Substitutions in a minibinder against an Fe-S metabolism associated domain-containing protein

The target was an Fe-S metabolism associated domain-containing protein from Enterobacterales.

Target sequence: MKSITIPDNLIDLFSQCDTLSKKYITIMLQAPAIPPIPDGEKAKELFNCQNVAYVFTRQMDKHTLYFAGDSDSILIKGLMSIMFTCINYPANRDITRYNIARIFQTLGIEKHYEESLPMGLGLVVDEVESALLTAK

Starting binder sequence: QLSEEEQLSQEAAEAIYRLVFGDDGSSSEVLEVFREAMLSHFSVESLEQLAEHLRAAAENPDLSQEEIDEAKDEAFKSLLSQ

Co-folded model of the target and the binder:
Amino acid sequence: MKSITIPDNLIDLFSQCDTLSKKYITIMLQAPAIPPIPDGEKAKELFNCQNVAYVFTRQMDKHTLYFAGDSDSILIKGLMSIMFTCINYPANRDITRYNIARIFQTLGIEKHYEESLPMGLGLVVDEVESALLTAK
Amino acid sequence: QLSEEEQLSQEAAEAIYRLVFGDDGSSSEVLEVFREAMLSHFSVESLEQLAEHLRAAAENPDLSQEEIDEAKDEAFKSLLSQ
């Protein structure tokens, strides 16, 4: 299983964060950069009691998926932005199984990722993993 | 021509940013992105509450730096659980 390559700009950005609070804000700042759902396209709505997220998936070719999304939670949206930016990164084409948690471990934000799973991010992770499994 | 609520929200968002990153001259572009993002997701009351909790933690003479960081983390978790 090939390890996911994380863009250098994300690594540099989070390497400058030496506190959990800086990491919270830095994640939130990624929310506007989330890959946008294309105009006129439908996205899958993933709702729990607390938050909603939207995931759009497109098969770009036989081995490449593209992800886009949105959320009403700025923290979930920021984490989705990081996740989708990494998955969509051209160096990661042909990877059909991801250790998504490894992305956040590498960036030093695993705590923020884990805290967000029950808030609705877990539904996003499930949807992404499901899409990758069926894209063969 | 901002409403009173909008002015208070911008002031609270700026205070939050400065309490976390300090007054060391962070880019005005980054601060503006942060302000807009926070104003579009949180009420003025929530932002003022977060700013006050961050300030209270930073100004508490009985806390070590590690305890201040933990208190700030809990303040963000409280905001995000609303």

All structures and effects on binding described here were computed, and none was measured.

1. The mutant Ala37Leu + His41Tyr + Phe76Met + Lys77Glu was a better predicted binder than the starting design. On binder helix 2, Leu37 reached target Leu29, Pro32 and Ile74, where alanine had only grazed Ile74, and Tyr41 extended from Ile74 to target Asp72 and Ser73. On helix 4, Met76 kept target Ser21, Tyr24 and Ile25 but left Met28. Glu77 lay against target Tyr24, giving up a salt bridge to target Glu115 for a like-charge contact while ending one with Lys111. Binder Lys72 and Asp73 gained hydrogen bonds to target Ser21, and Asp73 lost its salt bridge to Lys111. Fuller packing on helix 2 may have outweighed the lost ion pairs. All four substitutions were carried forward.

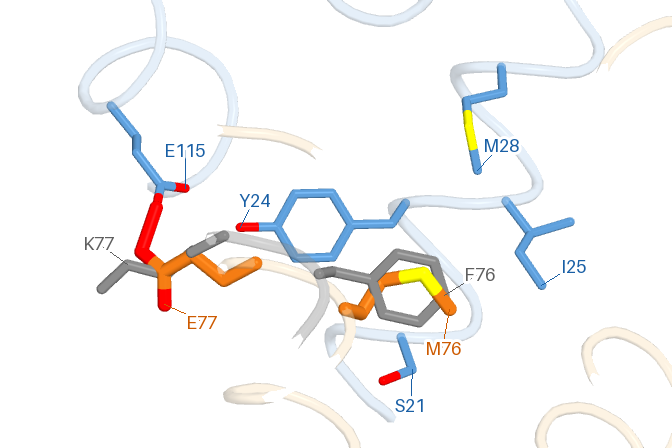
Phe76Met and Lys77Glu beside target Ser21, Tyr24, Ile25, Met28 and Glu115, with old side chains gray, new ones orange and target residues blue. Only one of the repeated predictions is pictured each time, with dashes for its possible hydrogen bonds; only those that persist from model to model count as bonds in the text.

2. Leu37Phe + Met38Tyr + Asp69Asn greatly reduced predicted binding, and the mutant could not be placed reliably on the target. Binder Leu37 and Met38 had covered target Leu29, Pro32, Ile74 and Met28, while Asp69 had rested on target Thr19. Adjacent rigid rings on helix 2 may have been too bulky for this surface.

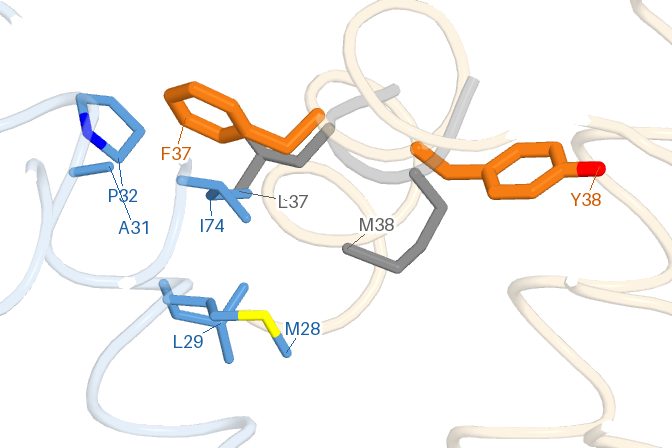
Leu37Phe and Met38Tyr with target Met28, Leu29, Pro32 and Ile74.

3. Predicted affinity was much lower for Val20Tyr + Phe21Tyr + Asp73Glu + Ser81Glu. On helix 1, both tyrosines still met target Ile25, but position 20 lost target Lys22. Binder Glu73 formed a salt bridge to target Lys111, while positions 72 and 73 lost their hydrogen bonds to target Ser21. Glu81 stayed peripheral, near target Met119. The shorter aspartate may have suited the bonding geometry at Ser21 better.

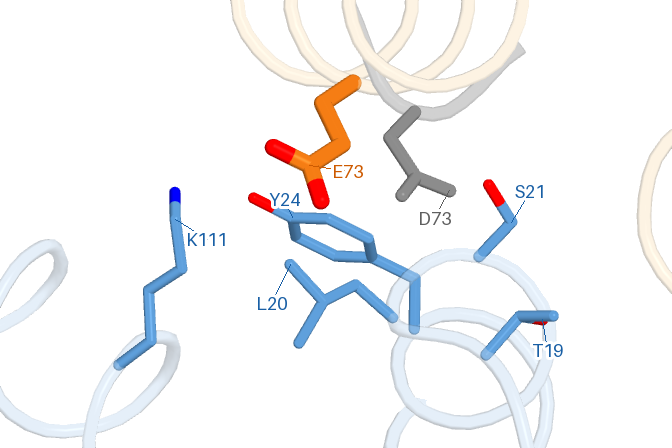
Asp73Glu with target Leu20, Ser21 and Lys111.

4. Phe21Met + Phe34Trp + Glu77Thr improved predicted binding. Binder Met21 preserved the contacts with target Lys22 and Ile25. The larger ring of Trp34, on helix 2, added target Met28 to Ile25 and Leu29, as binder Met38 withdrew from Met28. Thr77 hydrogen-bonded to target Tyr24 and removed the negative charge beside target Glu115. Broader hydrophobic cover and relief of repulsion were both plausible contributors. This mutant became the best design so far, and its three substitutions were retained.

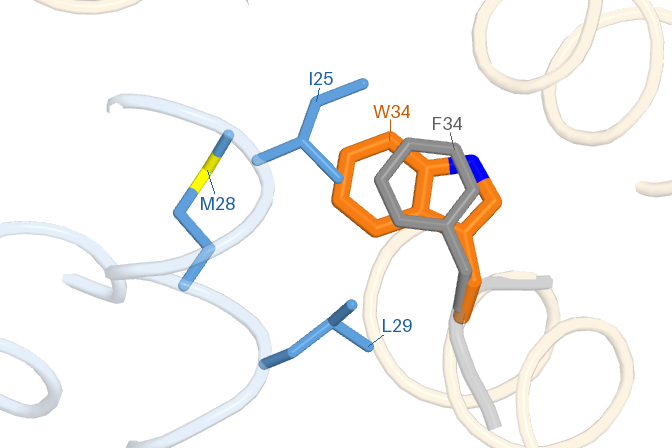
Phe34Trp with target Ile25, Met28 and Leu29.

5. Val33Ile + Leu37Trp + Tyr41His + Asp73His was a far poorer predicted binder than the best design so far. On helix 2, Ile33 made no lasting contact, and Trp37 added target Met28 while binder Trp34 lost target Leu29. His41 held only target Ile74, without the tyrosine's loop contacts or its hydrogen bond to target Lys77. Binder His73 bonded to target Glu115 instead of Ser21. The new contacts apparently did not make up for those displaced.

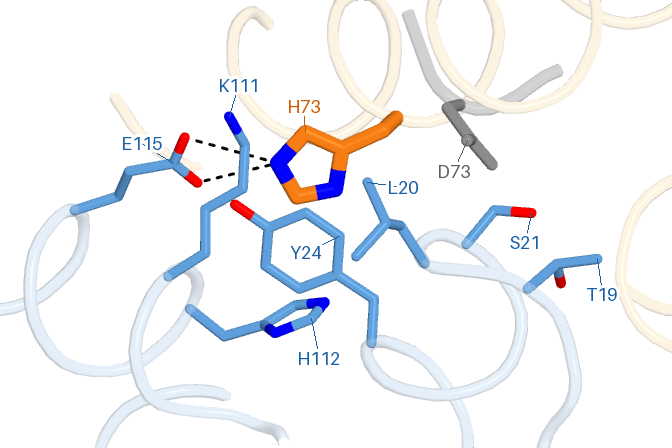
Asp73His with target Leu20, Ser21, Tyr24, Lys111, His112 and Glu115.

6. Leu37Tyr + Asp69Asn + Asp73Glu was expected to reduce affinity. Binder Tyr37 exchanged target Leu29 for Ala31, and Asn69 stayed at the fringe near target Thr19. Glu73 again paired with target Lys111, but of the Ser21 hydrogen bonds from positions 72 and 73, only that from its own backbone survived. The salt bridge seemed a poor replacement for them.

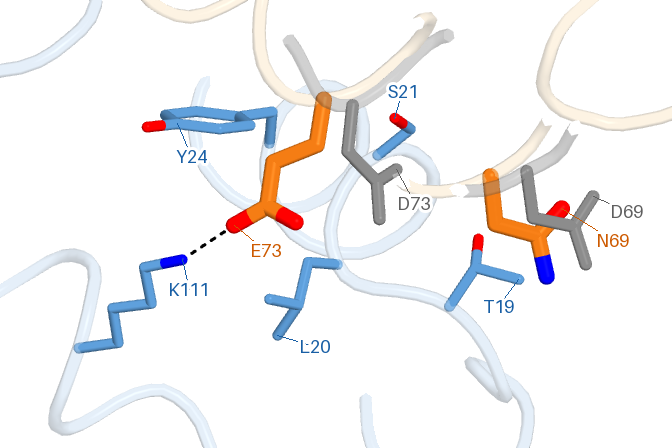
Asp73Glu and Asp69Asn with target Thr19, Leu20, Ser21 and Lys111.

7. With Tyr17Gln + Asp69Asn + Ser81Asn, predicted affinity was lower. Binder Tyr17 had lain on target Ile25, which glutamine only brushed. Positions 69 and 81 remained marginal, near target Thr19 and Met119. The only evident change was thus weaker cover of a hydrophobic residue, a possible cause of the decline.

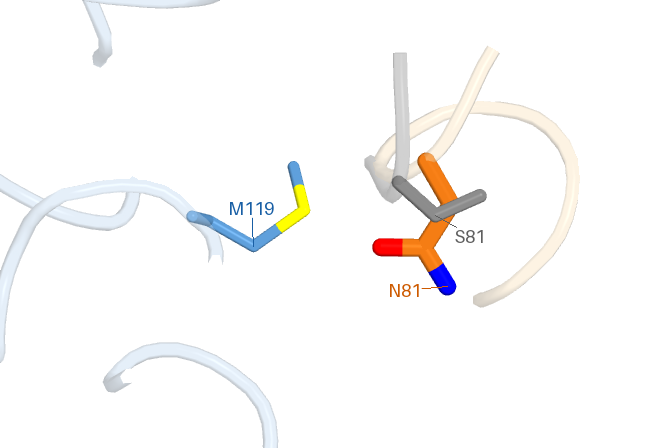
Ser81Asn with target Met119.

8. Predicted binding was sharply reduced by Trp34Val + Tyr41Asp + Asp69Leu, and no dependable complex emerged. Binder position 69 had contributed little contact, but Trp34 had spanned target Ile25, Met28 and Leu29, and Tyr41 had covered the target loop at Asp72 and Ser73. Losing both rings probably stripped away much packing, and the new aspartate may have repelled target Asp72.

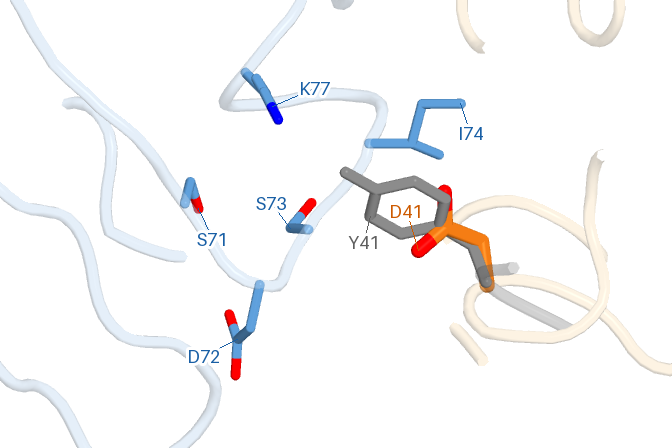
Tyr41Asp, superimposed on the earlier design's pose, with target Asp72, Ser73, Ile74 and Lys77.

9. The mutant Met38Tyr + Tyr41Trp + Lys72Leu + Asp73Gln had much lower predicted affinity and an uncertain binding mode. Binder Met38 had only skimmed target Met28 and Ile74. Tryptophan lacked the hydroxyl that Tyr41 could offer target Lys77, and the helix 4 substitutions altered both residues bonded to target Ser21. Either crowding or lost polar contacts could have been responsible.

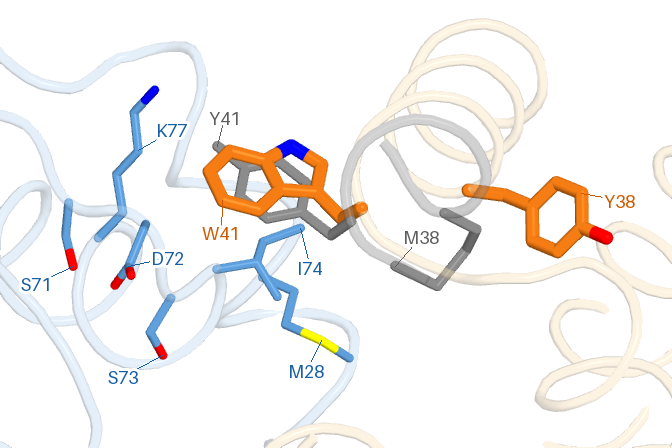
Tyr41Trp and Met38Tyr with target Met28, Asp72, Ser73, Ile74 and Lys77.

10. Val30Thr + Val33Ala + Phe42Gly was expected to reduce affinity greatly. Binder Thr30 loosened the contact with target Leu29, and Ala33 remained marginal there. In the binder loop after helix 2, Gly42 lost target Ile74, and neighboring Tyr41 slipped off target Asp72 and Ser73. This suggested that Phe42 both covered Ile74 and helped position the tyrosine.

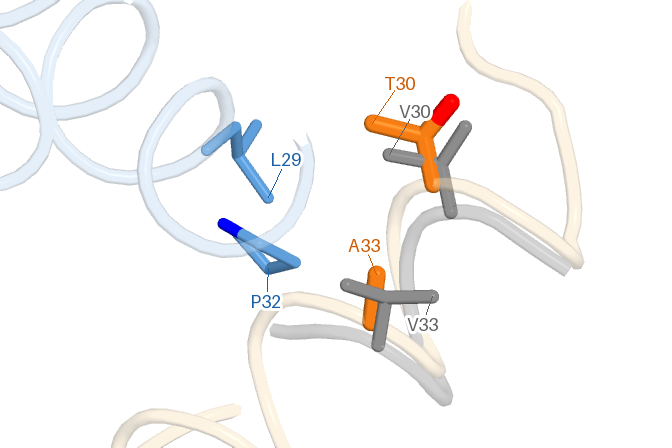
Val30Thr and Val33Ala with target Leu29 and Pro32.

11. Tyr17Leu + Lys72Thr + Leu80Asp gave a poorer predicted binder. Binder Leu17 still lay on target Ile25, and Thr72 kept the bond to target Ser21, as a backbone interaction would allow. Asp80, near the end of helix 4, abandoned target Tyr24 and Met28 and merely grazed Leu75. A short, charged side chain probably suited this nonpolar patch badly.

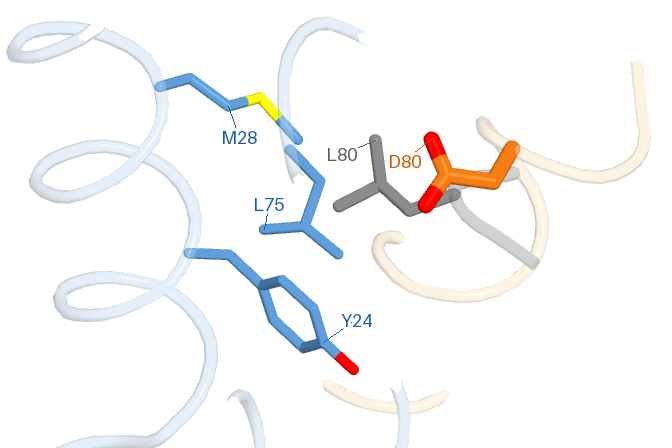
Leu80Asp with target Tyr24, Met28 and Leu75.

12. Predicted affinity was far lower for Met21Ile + Met76Glu + Leu80Ser, whose position on the target was unresolved. Binder Met21 had met target Lys22 and Ile25, while Met76 and Leu80 had both rested against target Tyr24. Making these helix 4 positions polar probably removed the hydrophobic surface that held that ring.

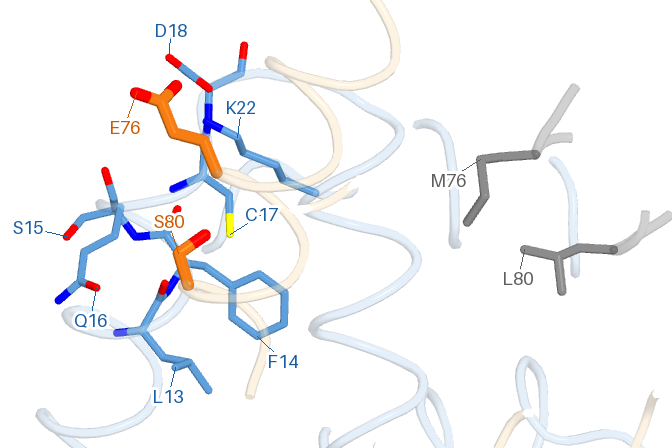
Met76Glu and Leu80Ser, superimposed on the earlier design's pose, with target Leu13 through Asp18 and Lys22.

13. Tyr17Phe + Leu37Ile + Asp73Lys reduced predicted binding. Binder Phe17 and Ile37 kept their predecessors' partners, although Tyr41 lost target Asp72 and Ser73. Binder Lys73 made a salt bridge to target Glu115 and kept its backbone bond to Ser21, but the other Ser21 bonds disappeared. As with glutamate at this position, an ion pair did not appear to compensate.

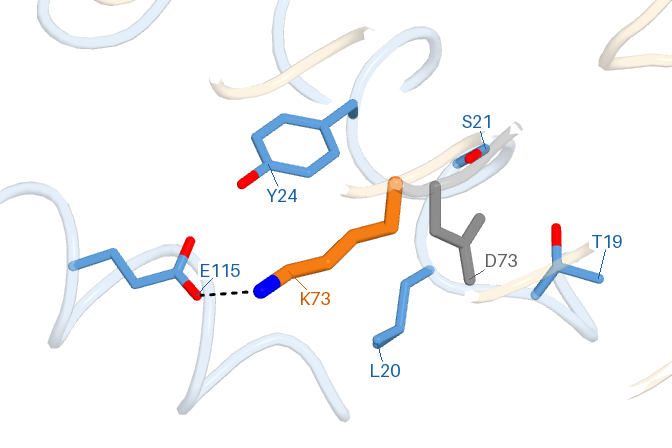
Asp73Lys with target Leu20, Ser21, Tyr24 and Glu115.

14. A much poorer predicted binder resulted from Ile16Phe + Val30Leu + Asp73Ser + Leu80Phe. Binder Phe16 gained target Ile25, but Leu30 loosened from target Leu29, and Phe80 kept target Met28 without Tyr24. Positions 72 and 73 no longer bonded to target Ser21, although binder Asp69 now did. The losses on helices 2 and 4 probably outweighed these gains.

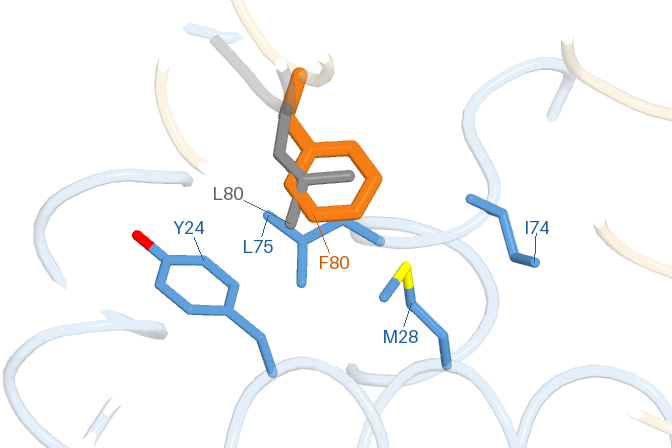
Leu80Phe with target Tyr24, Met28, Ile74 and Leu75.

15. For Tyr17Phe + Trp34Ile + Asp69Leu, predicted binding was strongly reduced, with no trustworthy placement. Binder Phe17 had maintained contact with target Ile25 in mutant 13, and position 69 was peripheral. Suspicion therefore fell on position 34, where isoleucine, like valine, may have been too small to span target Ile25, Met28 and Leu29. Both mutants also carried Asp69Leu, however, so the effects could not be separated.

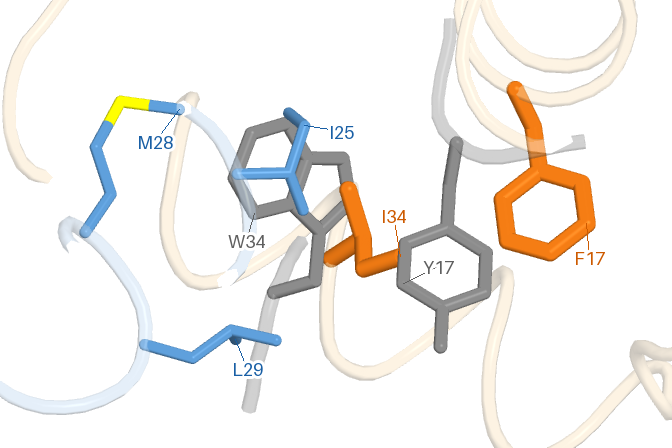
Trp34Ile and Tyr17Phe with target Ile25, Met28 and Leu29.

16. Met21Ile + Phe42Leu + Asp73Asn + Leu80Tyr lowered predicted affinity. Binder Ile21 kept target Lys22 and Ile25. Tyr80 left target Met28 and reached Leu75, Glu115, Ser116 and Met119, with hydrogen bonds to Asn51 and the His112 backbone. However, binder Leu42 lost target Ile74, positions 72 and 73 lost their bonds to target Ser21, and Thr77 lost its bond to target Tyr24. These losses could have masked any benefit from the tyrosine.

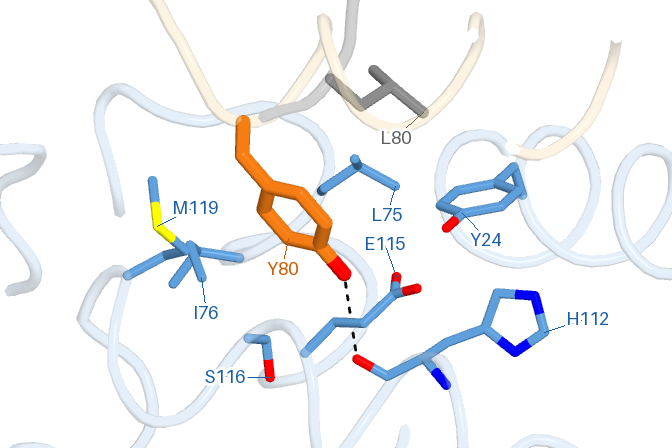
Leu80Tyr with target Tyr24, Leu75, His112, Glu115, Ser116 and Met119.

17. Ile16Asp + Met21Gln + Tyr41Val + Met76Tyr was expected to reduce affinity severely and yielded no convincing complex. The helix 1 substitutions put polar groups where the binder had faced target Ile25. Val41 probably could not reach the target loop as tyrosine had, and Tyr76 replaced a flexible side chain beside target Ser21 and Tyr24. No single cause could be assigned.

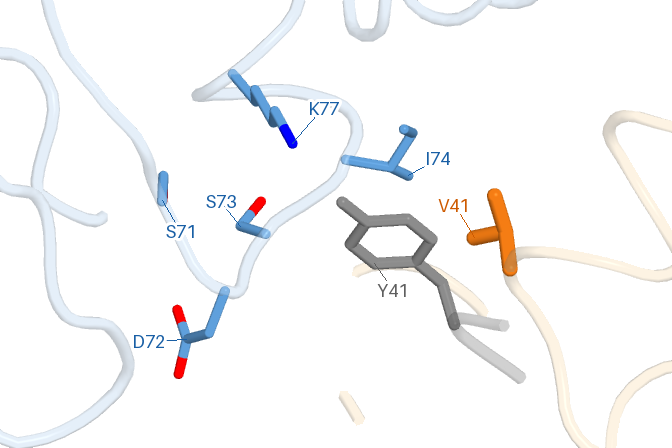
Tyr41Val with target Asp72, Ser73, Ile74 and Lys77.

18. Predicted affinity was much lower with Val20Leu + Leu37Val + Asp73Glu + Ser81Ala. Binder Leu20 kept target Ile25 but lost Ser21 and Lys22, the shorter Val37 no longer reached target Leu29, and Ala81 made no persistent contact. Glu73 once more paired with target Lys111 as the Ser21 hydrogen bonds vanished. Thinner packing probably compounded that polar loss.

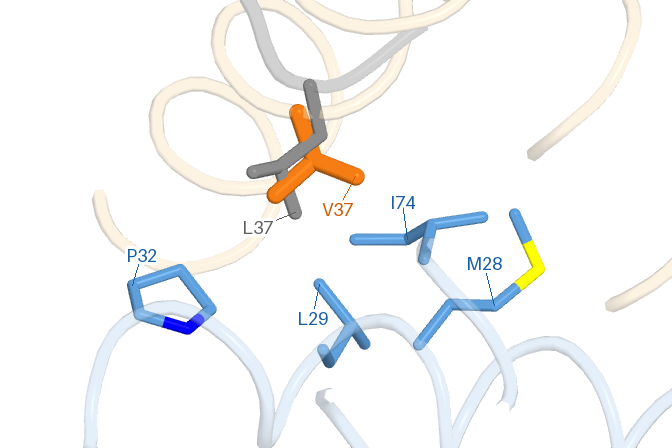
Leu37Val with target Met28, Leu29, Pro32 and Ile74.

19. Tyr17Ile + Met21His + Leu37Arg + Asp73Met was a far poorer predicted binder, with no well-defined pose. Binder positions 17 and 21 had both covered target Ile25. Arginine brought a charge to the position facing target Leu29, Pro32 and Ile74, while methionine lacked the carboxylate that had bonded to target Ser21. The chemistry thus seemed mismatched at both sites.

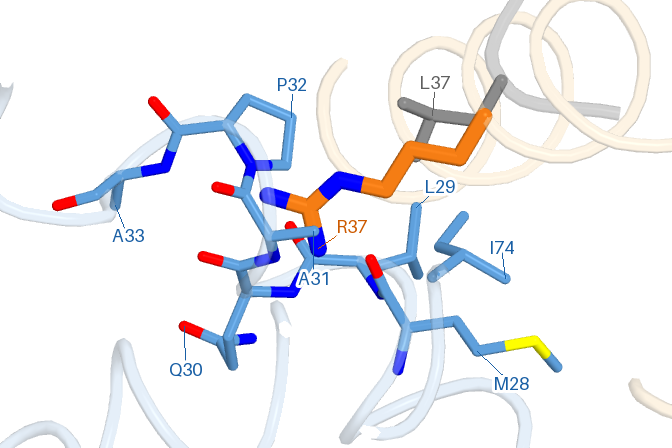
Leu37Arg, superimposed on the earlier design's pose, with target Met28, Leu29, Pro32 and Ile74.

The best design overall was mutant 4, a far better predicted binder than the start, with a confidently modelled interface. Relative to the start, it carried Phe21Met + Phe34Trp + Ala37Leu + His41Tyr + Phe76Met + Lys77Thr.

Final binder sequence: QLSEEEQLSQEAAEAIYRLVMGDDGSSSEVLEVWRELMLSYFSVESLEQLAEHLRAAAENPDLSQEEIDEAKDEAMTSLLSQ

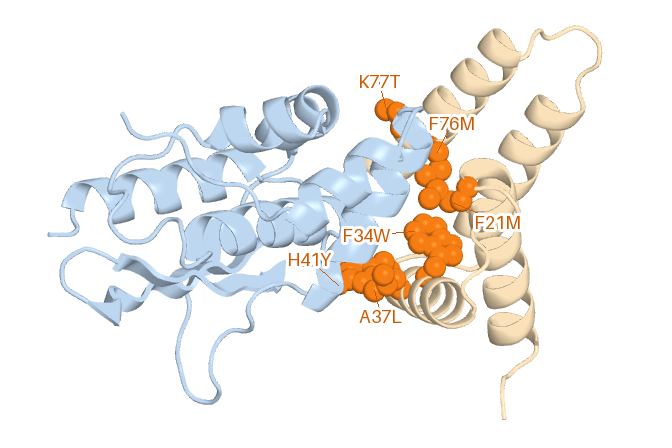
The whole final complex, with the target pale blue, the binder pale orange and the side chains that differ from the start as orange spheres.

Because substitutions were always made in groups, the preferences at single positions remained inferences. The predictions favored hydrophobic cover of the target helix bearing Tyr24, Ile25, Met28 and Leu29. Binder Tyr17, Val20 and Met21 met Ile25, Val30 met Leu29, the broad ring of Trp34 spanned Ile25 to Leu29, and Met76 and Leu80 lay against Tyr24. Around target Pro32 and Ile74, they favored leucine at binder position 37 and aromatic rings at 41 and 42, with Tyr41 also bonding to target Lys77. The favored polar residues were short: binder Asp73, which joined the backbone of position 72 in bonding to target Ser21, and neutral Thr77, bonded to target Tyr24.

The predictions argued against shrinking the rings at binder positions 34, 41 and 42, placing aromatic bulk at 37 or 38, and introducing charge at 37, 76 or 80. They also disfavored trading the hydrogen bonds to target Ser21 for a salt bridge to target Lys111 or Glu115, as every mutant that replaced binder Asp73 was a poorer predicted binder.